Researcher: The binder covers a mostly helical patch of ribosomal protein bL12 from Flavobacteriales, where hydrophobic side chains lie among lysines.

The target sequence is: MIEKLAEQLVNLTVKQVNELAIFLKKEYGIKPETTSVKMENTSSQKEKTYEKEEKNFFNIILKSSGNSKLSVVKLVKEITGKGLKESKDLVDNIPSLLKESVNKKEAEDFKNRFEEIGAEVELK

The starting minibinder, 67 residues long, is: SDEEEADIEFLLAFVEQENVSEEDLNQGYEEARRAYIRIRRQGPSRRNRRKLRIIRRIFMLVLRKKQ

This is the structural model for those sequences.
Amino acid sequence: MIEKLAEQLVNLTVKQVNELAIFLKKEYGIKPETTSVKMENTSSQKEKTYEKEEKNFFNIILKSSGNSKLSVVKLVKEITGKGLKESKDLVDNIPSLLKESVNKKEAEDFKNRFEEIGAEVELK
Amino acid sequence: SDEEEADIEFLLAFVEQENVSEEDLNQGYEEARRAYIRIRRQGPSRRNRRKLRIIRRIFMLVLRKKQ
Repeated sequence: MIEKLAEQLVNLTVKQVNELAIFLKKEYGIKPETTSVKMENTSSQKEKTYEKEEKNFFNIILKSSGNSKLSVVKLVKEITGKGLKESKDLVDNIPSLLKESVNKKEAEDFKNRFEEIGAEVELK
Repeated sequence: SDEEEADIEFLLAFVEQENVSEEDLNQGYEEARRAYIRIRRQGPSRRNRRKLRIIRRIFMLVLRKKQ
């Protein structure tokens, strides 16, 4: 029982830290500036720890609707659950944030679906 | 199919919006024309008559809004 709870707490702690970092970035725009972080000596360490495993959650940003705005509006409505008017407004006001904190697998699936119909999407 | 009818109904709702631009109307019109030709080629049926009725409403709405 206690070991099961400890495992859950460890997993939650890691995920909570990741969510908190994403939330702080979104709310306060706190991110390392390239210029202020370029302290030469300390920066020469290991950037390899930042490969691709860090991001588990992505924001989906519509960059372009391409040639098929109708299809893009329909897909936006499907994935956001918003009304048709709101979905069209998102497509009309690109770049626009469609969805936040989407896991990697879903984010890649949505990106592929948008690209199939000619839209351009960025995962951040 | 059911998907085709849903697409036509979505197209009508899209054109009905107040925030449609002339480009949106042009795109909606062209989609409606393509659907009309495709469905007429399938022949008469109750579902196809309903689909064509909706498409004709799309045509009239687009023309009214472009005035």

How do they meet?

Modeller: All structures and binding outcomes here are computed, not measured. The binder's F10, L11 and F14, on helix 1, cover the target's L70, V73 and L84. Its D7 pairs with target K74, and its D24, on helix 2, with K69 and K88.

Researcher: What do Q17L and D24E do?

Modeller: They bring a predicted gain, making this candidate the incumbent. In the binder's loop, L17 trades a hydrogen bond to the target's K85 backbone for packing against that residue. The longer E24 keeps both salt bridges. Either change could be responsible.

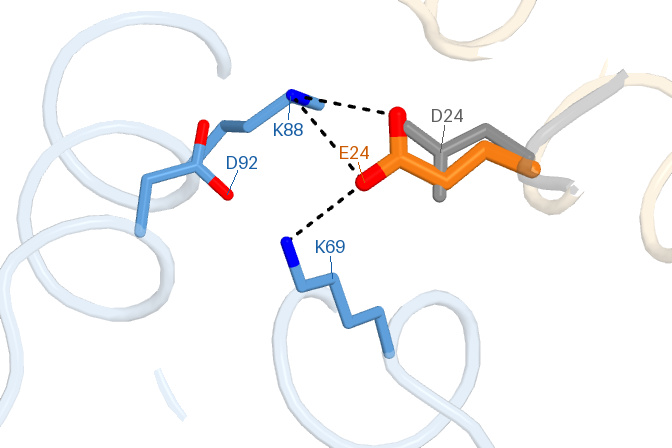
D24E near K69, K88 and D92, with the old binder overlaid on the new pose, the old side chain gray, the new orange and target residues blue. Throughout, dashed lines are the polar contacts of just the one model drawn; the text goes by what most predictions agree on, which may be fewer bonds.

Researcher: And F10Q, F14Y and K66R?

Modeller: The candidate ranks about level, so the incumbent stays. Q10 retains only the target's L84, while Y14 reaches L84 in place of K88, perhaps compensating. Binder position 66 makes no lasting contact.

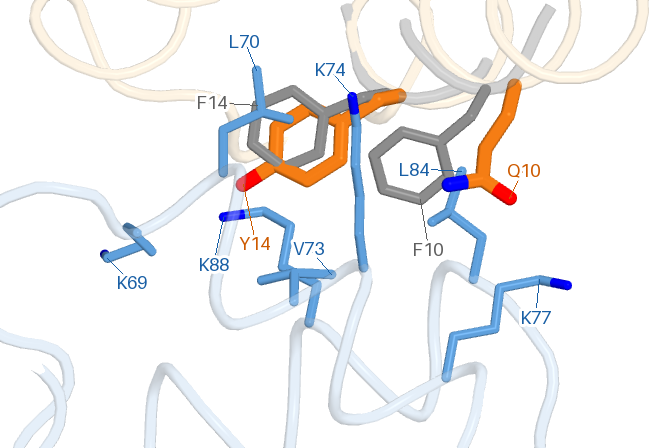
F14Y and F10Q with target L70, V73, K74 and L84.

Researcher: What about F10M, L11S, F14I and E24S?

Modeller: A large predicted loss, with no reliable placement of the binder. Both rings over the hydrophobic patch disappear, along with the acid that pairs with target K69 and K88.

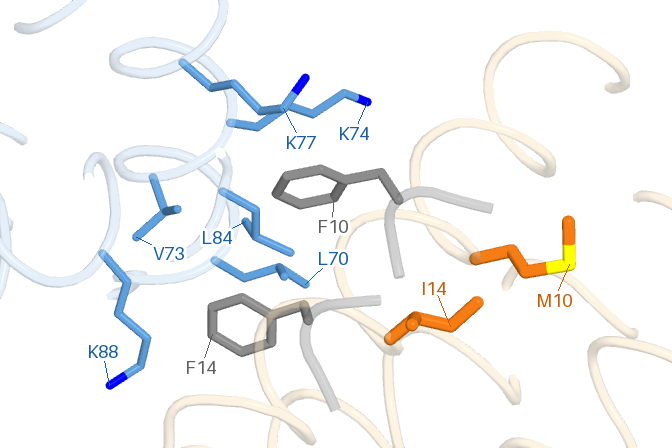
F10M and F14I overlaid on the earlier pose, near target L70, V73 and L84.

Researcher: How about F10L, F14L, E30L and K66Y?

Modeller: This ranks far lower. L10 and L14 still reach the patch, but the binder shifts, and its L11 and E31 leave target L70. Leucines may fill this surface less well than rings. Positions 30 and 66 stay off the interface.

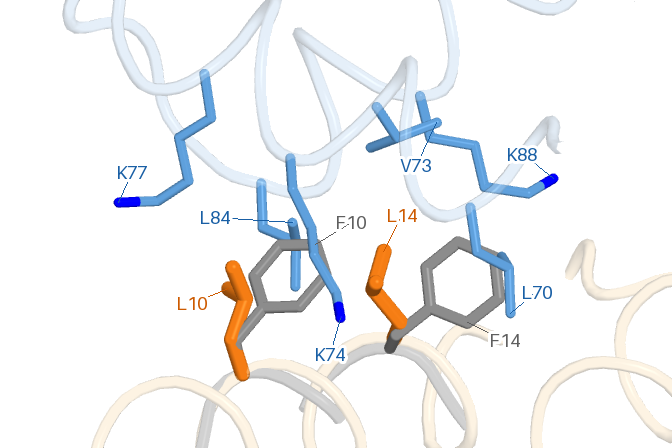
F10L and F14L with target L70, V73, K74 and L84.

Researcher: Suppose we take N19E, V20D and E22Y?

Modeller: The modelled interface deteriorates sharply. The target's K88 loses its hydrogen bond to the backbone of binder residue 19 and its contacts with F14 and E24, pairing with E18 instead. None of the new residues holds on to the target.

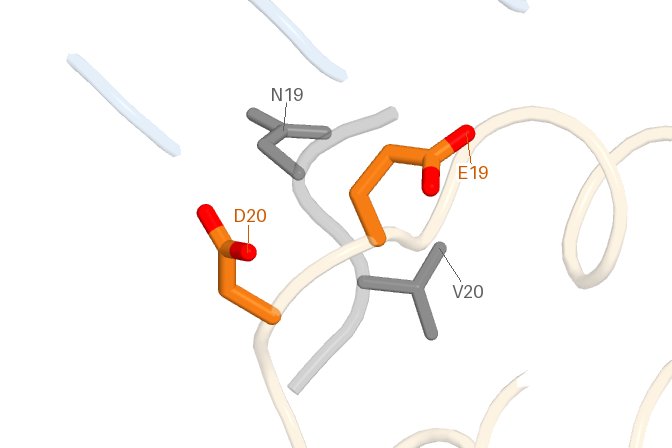
N19E and V20D, with the old binder overlaid on the new pose and no target residue close enough to draw.

Researcher: And L17S, E30D and L63M?

Modeller: That underperforms in silico. L17 lies against target L84, K85 and K88, whereas the small, polar serine only grazes K88. This lost packing is the likely cause, since the other positions make no steady contact.

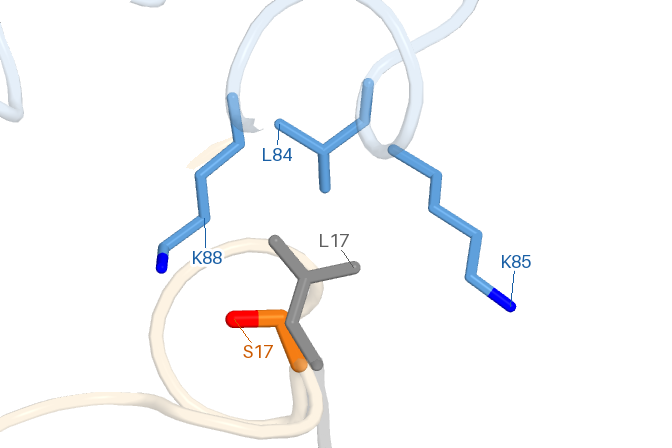
L17S with target L84, K85 and K88.

Researcher: What follows from F10H and L17V?

Modeller: The predicted effect is negative. H10 hydrogen-bonds to the target's L70 backbone but loses K77. The shorter V17 keeps only K88, and binder N19 loses its bond to that lysine.

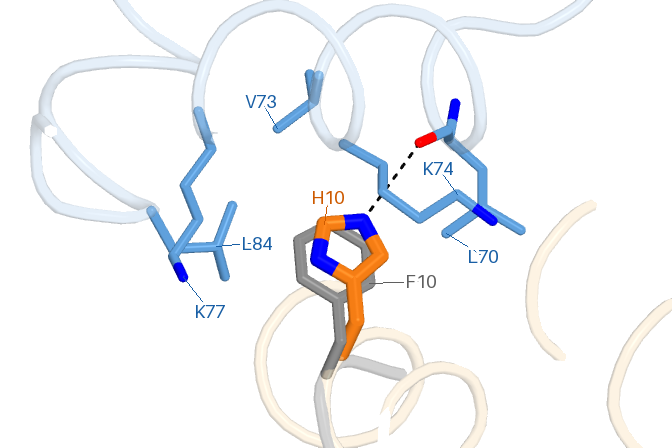
F10H with target L70, V73, K74, K77 and L84.

Researcher: What about A13I, F14W and R56Y?

Modeller: They rank lower. I13 packs against target L84, W14 adds K69 and L84, and Y56 stays clear. Extra bulk may displace the binder, since its N19 again loses the bond to K88.

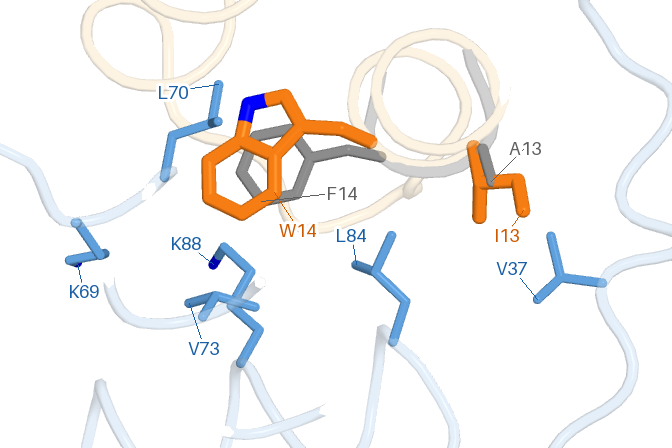
F14W and A13I near target K69, L70, V73, L84 and K88, with the old binder overlaid on the new pose.

Researcher: And V20I with F59H?

Modeller: The predicted effect is roughly neutral, and neither is kept. Residue 20 only brushes target K88 either way, and residue 59 is away from the interface.

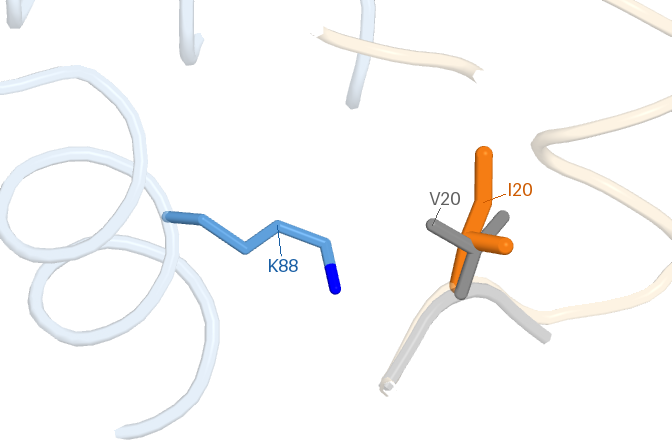
V20I beside target K88.

Researcher: How do F14Y, N19D and E23R fare?

Modeller: They outperform the incumbent in silico and are all carried forward. Y14 keeps the ring's contacts and adds target L84. D19 preserves the backbone bond to K88 and adds a salt bridge, despite the nearby target acids D89 and D92. R23 skims target G66 and N67. The added charge pairing plausibly helps, though it isn't isolated.

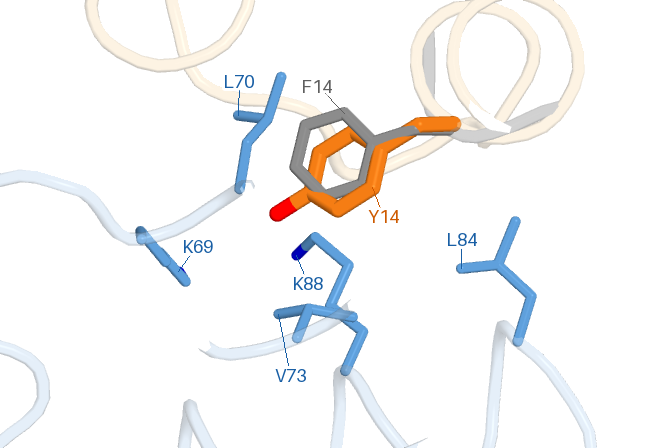
F14Y with target K69, L70, V73, L84 and K88.

Researcher: What of Q27E, E30M, E31L and I39V?

Modeller: The modelled interface improves, giving a new incumbent. Q27 bonds to the target's N67 backbone, whereas E27 bonds to the backbone of K69 and L70 and packs along S68 through L70. A carboxylate suits the exposed amides at a helix's start. L31 packs against L70, which glutamate hardly reached. M30 and V39 come along without steady contacts.

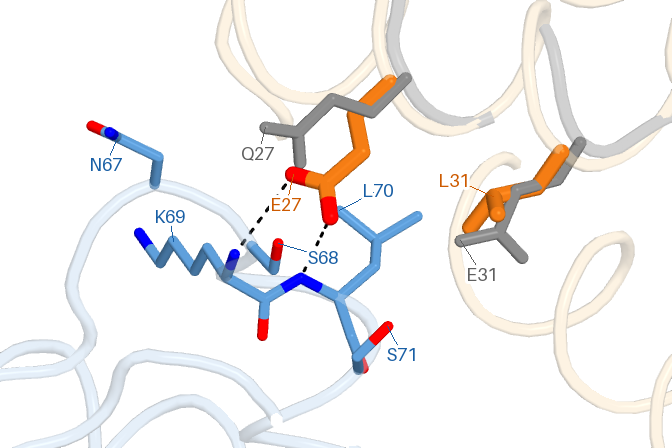
Q27E and E31L with target N67, S68, K69, L70 and S71.

Researcher: And Y14L, E27D and L31Q?

Modeller: The predicted loss is large. L14 exchanges target K88 for L84, the shorter D27 loses both backbone bonds, and polar Q31 merely grazes L70.

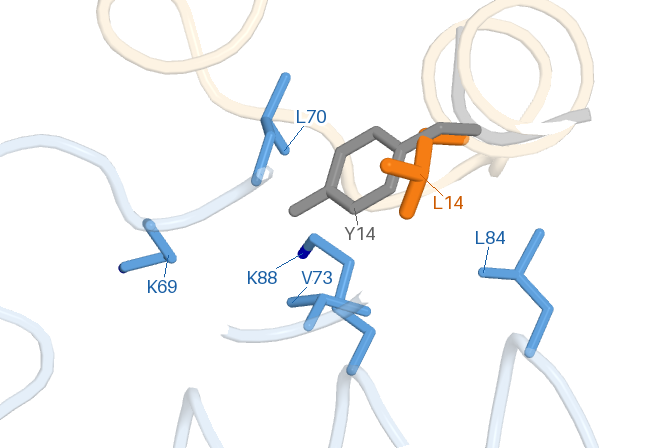
Y14L with target K69, L70, V73, L84 and K88.

Researcher: What about A13T, D19L, R23E and E27M?

Modeller: The candidate ranks far lower, with no dependable pose. Leucine cannot make D19's salt bridge, which in the incumbent goes to target K85, and methionine cannot replace E27's hydrogen bonds. Both probably contribute.

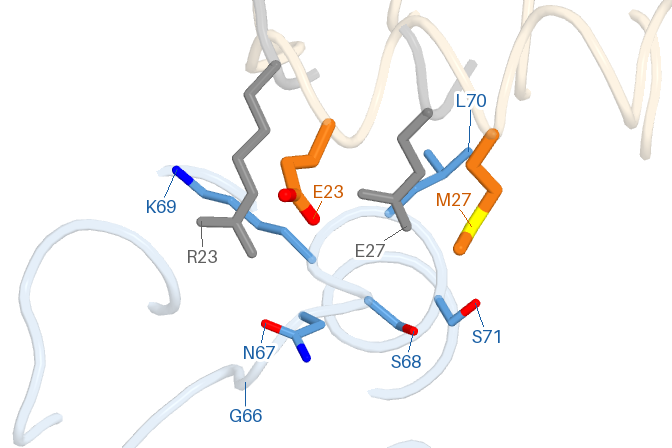
E27M and R23E near target N67, S68, K69 and L70.

Researcher: And Y14F with E24S?

Modeller: They underperform badly in silico. F14 keeps the tyrosine's contacts, but S24 gives up the salt bridges to target K69 and K88, making it the likelier cause.

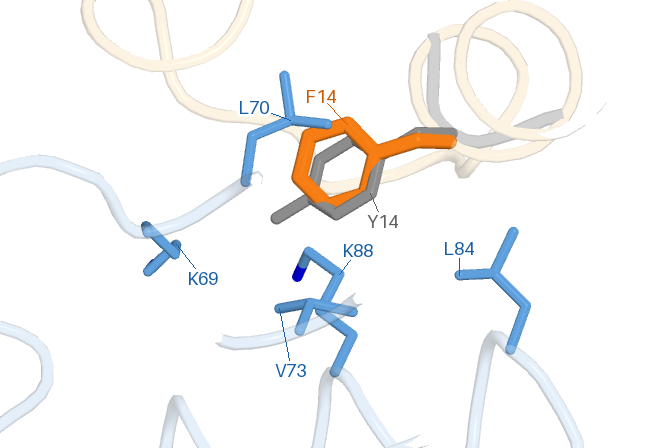
Y14F with target K69, L70, V73, L84 and K88.

Researcher: How about L17S, R23D and E24D?

Modeller: The predicted effect is strongly negative. D24 keeps both salt bridges but stops packing against target K69 and L70, while S17 and D23 lose contact. Charge pairing alone seems insufficient.

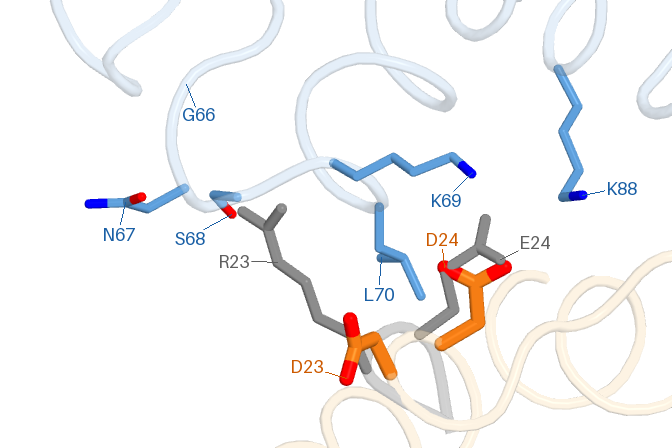
E24D and R23D near target N67, K69, L70 and K88.

Researcher: What happens with F10N and Y14L?

Modeller: The candidate ranks far lower and cannot be placed confidently. Removing both rings presumably leaves target L70, V73 and L84 poorly covered.

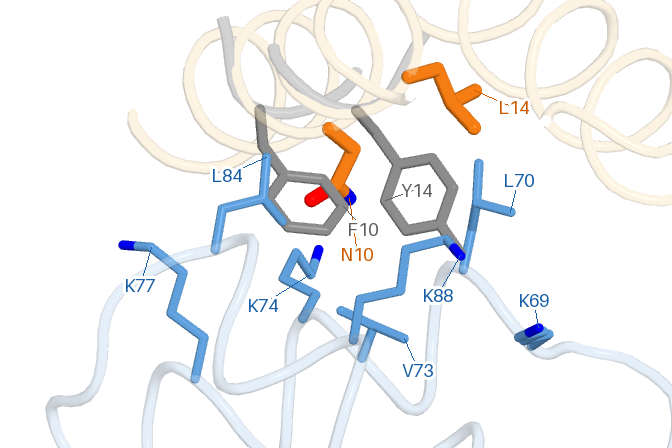
Y14L and F10N overlaid on the earlier pose, near target L70, V73, K74 and L84.

Researcher: And F10Y, E27R and L31E?

Modeller: A predicted loss. Y10 gains hydrogen bonds to the target's backbone but leaves V73. R27 bonds to N67 instead of K69 and L70, whose amides it cannot cap, and E31 scarcely reaches L70.

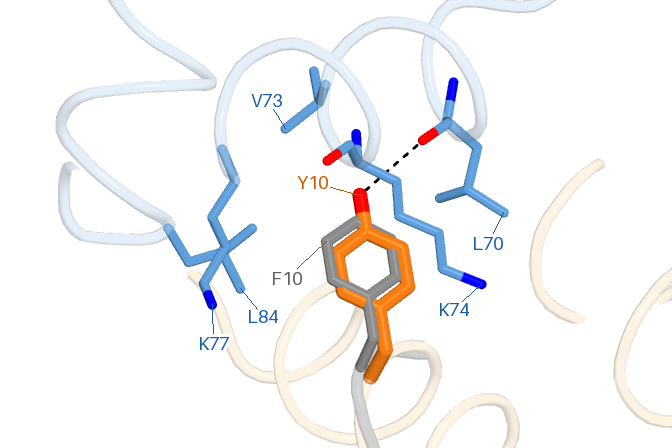
F10Y with target L70, V73, K74 and L84.

Researcher: What about G28H and L31R?

Modeller: The modelled interface deteriorates greatly. Both new side chains pack against target L70, but binder E24 loses L70 and E27 loses S68. Crowding, or positive charge near the target's lysines, might explain it, though the contacts don't settle this.

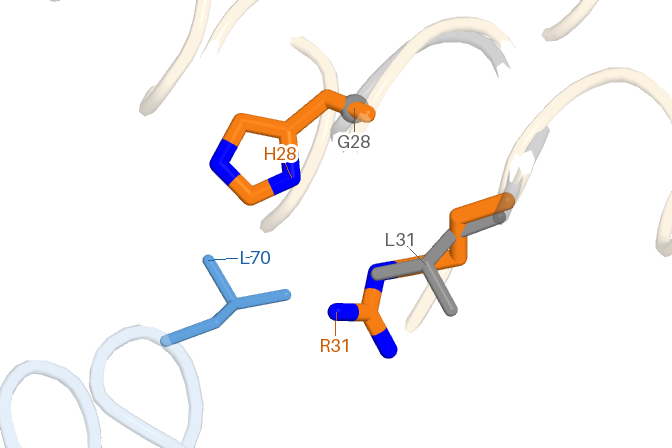
L31R and G28H beside target L70, with the old binder overlaid on the new pose.

Researcher: And L11I with E24R?

Modeller: A large predicted loss, with no trustworthy pose. L11 only brushes target L70, so the likelier cause is putting a positive charge where an acid bridged K69 and K88.

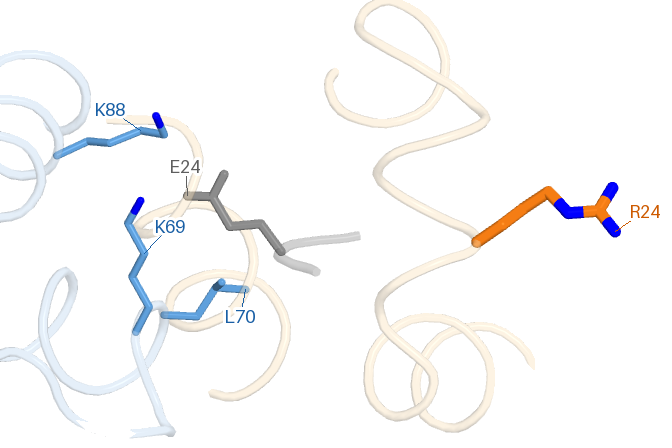
E24R overlaid on the earlier pose, near target K69, L70 and K88.

Researcher: Which design ranks highest overall?

Modeller: The incumbent, carrying F14Y, Q17L, N19D, E23R, D24E, Q27E, E30M, E31L and I39V. It ranks far above the start in silico, with a confidently predicted interface.

Its sequence is: SDEEEADIEFLLAYVELEDVSERELNEGYMLARRAYIRVRRQGPSRRNRRKLRIIRRIFMLVLRKKQ

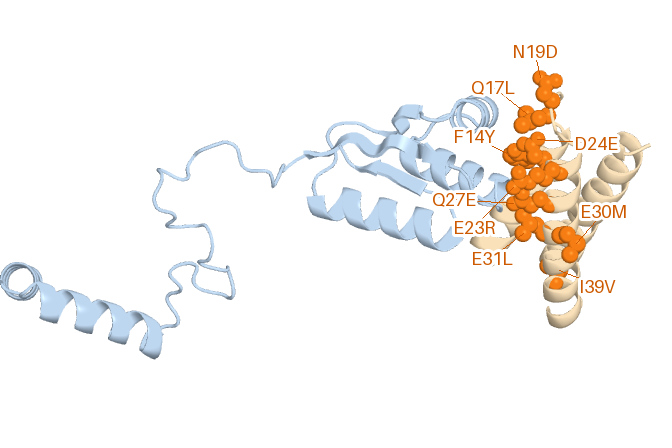
The final complex, with the target pale blue, the binder pale orange and side chains that differ from the start as orange spheres.

Researcher: So what does this target want from a binder?

Modeller: The predictions favor hydrophobic cover for the target's L70, V73 and L84, bordered by acids. On the binder, that means phenylalanine at 10, tyrosine or phenylalanine at 14, and leucines at 17 and 31. Glutamate at 24 bridges target K69 and K88, and glutamate at 27 meets the K69 and L70 backbone. Binder D7 and D19 pair with target K74 and K85.

They disfavor removing both rings, shortening residue 17, shortening or neutralizing the two glutamates, and placing arginine at 24, 27 or 31. Because the changes come in groups, these single-position preferences remain inferences.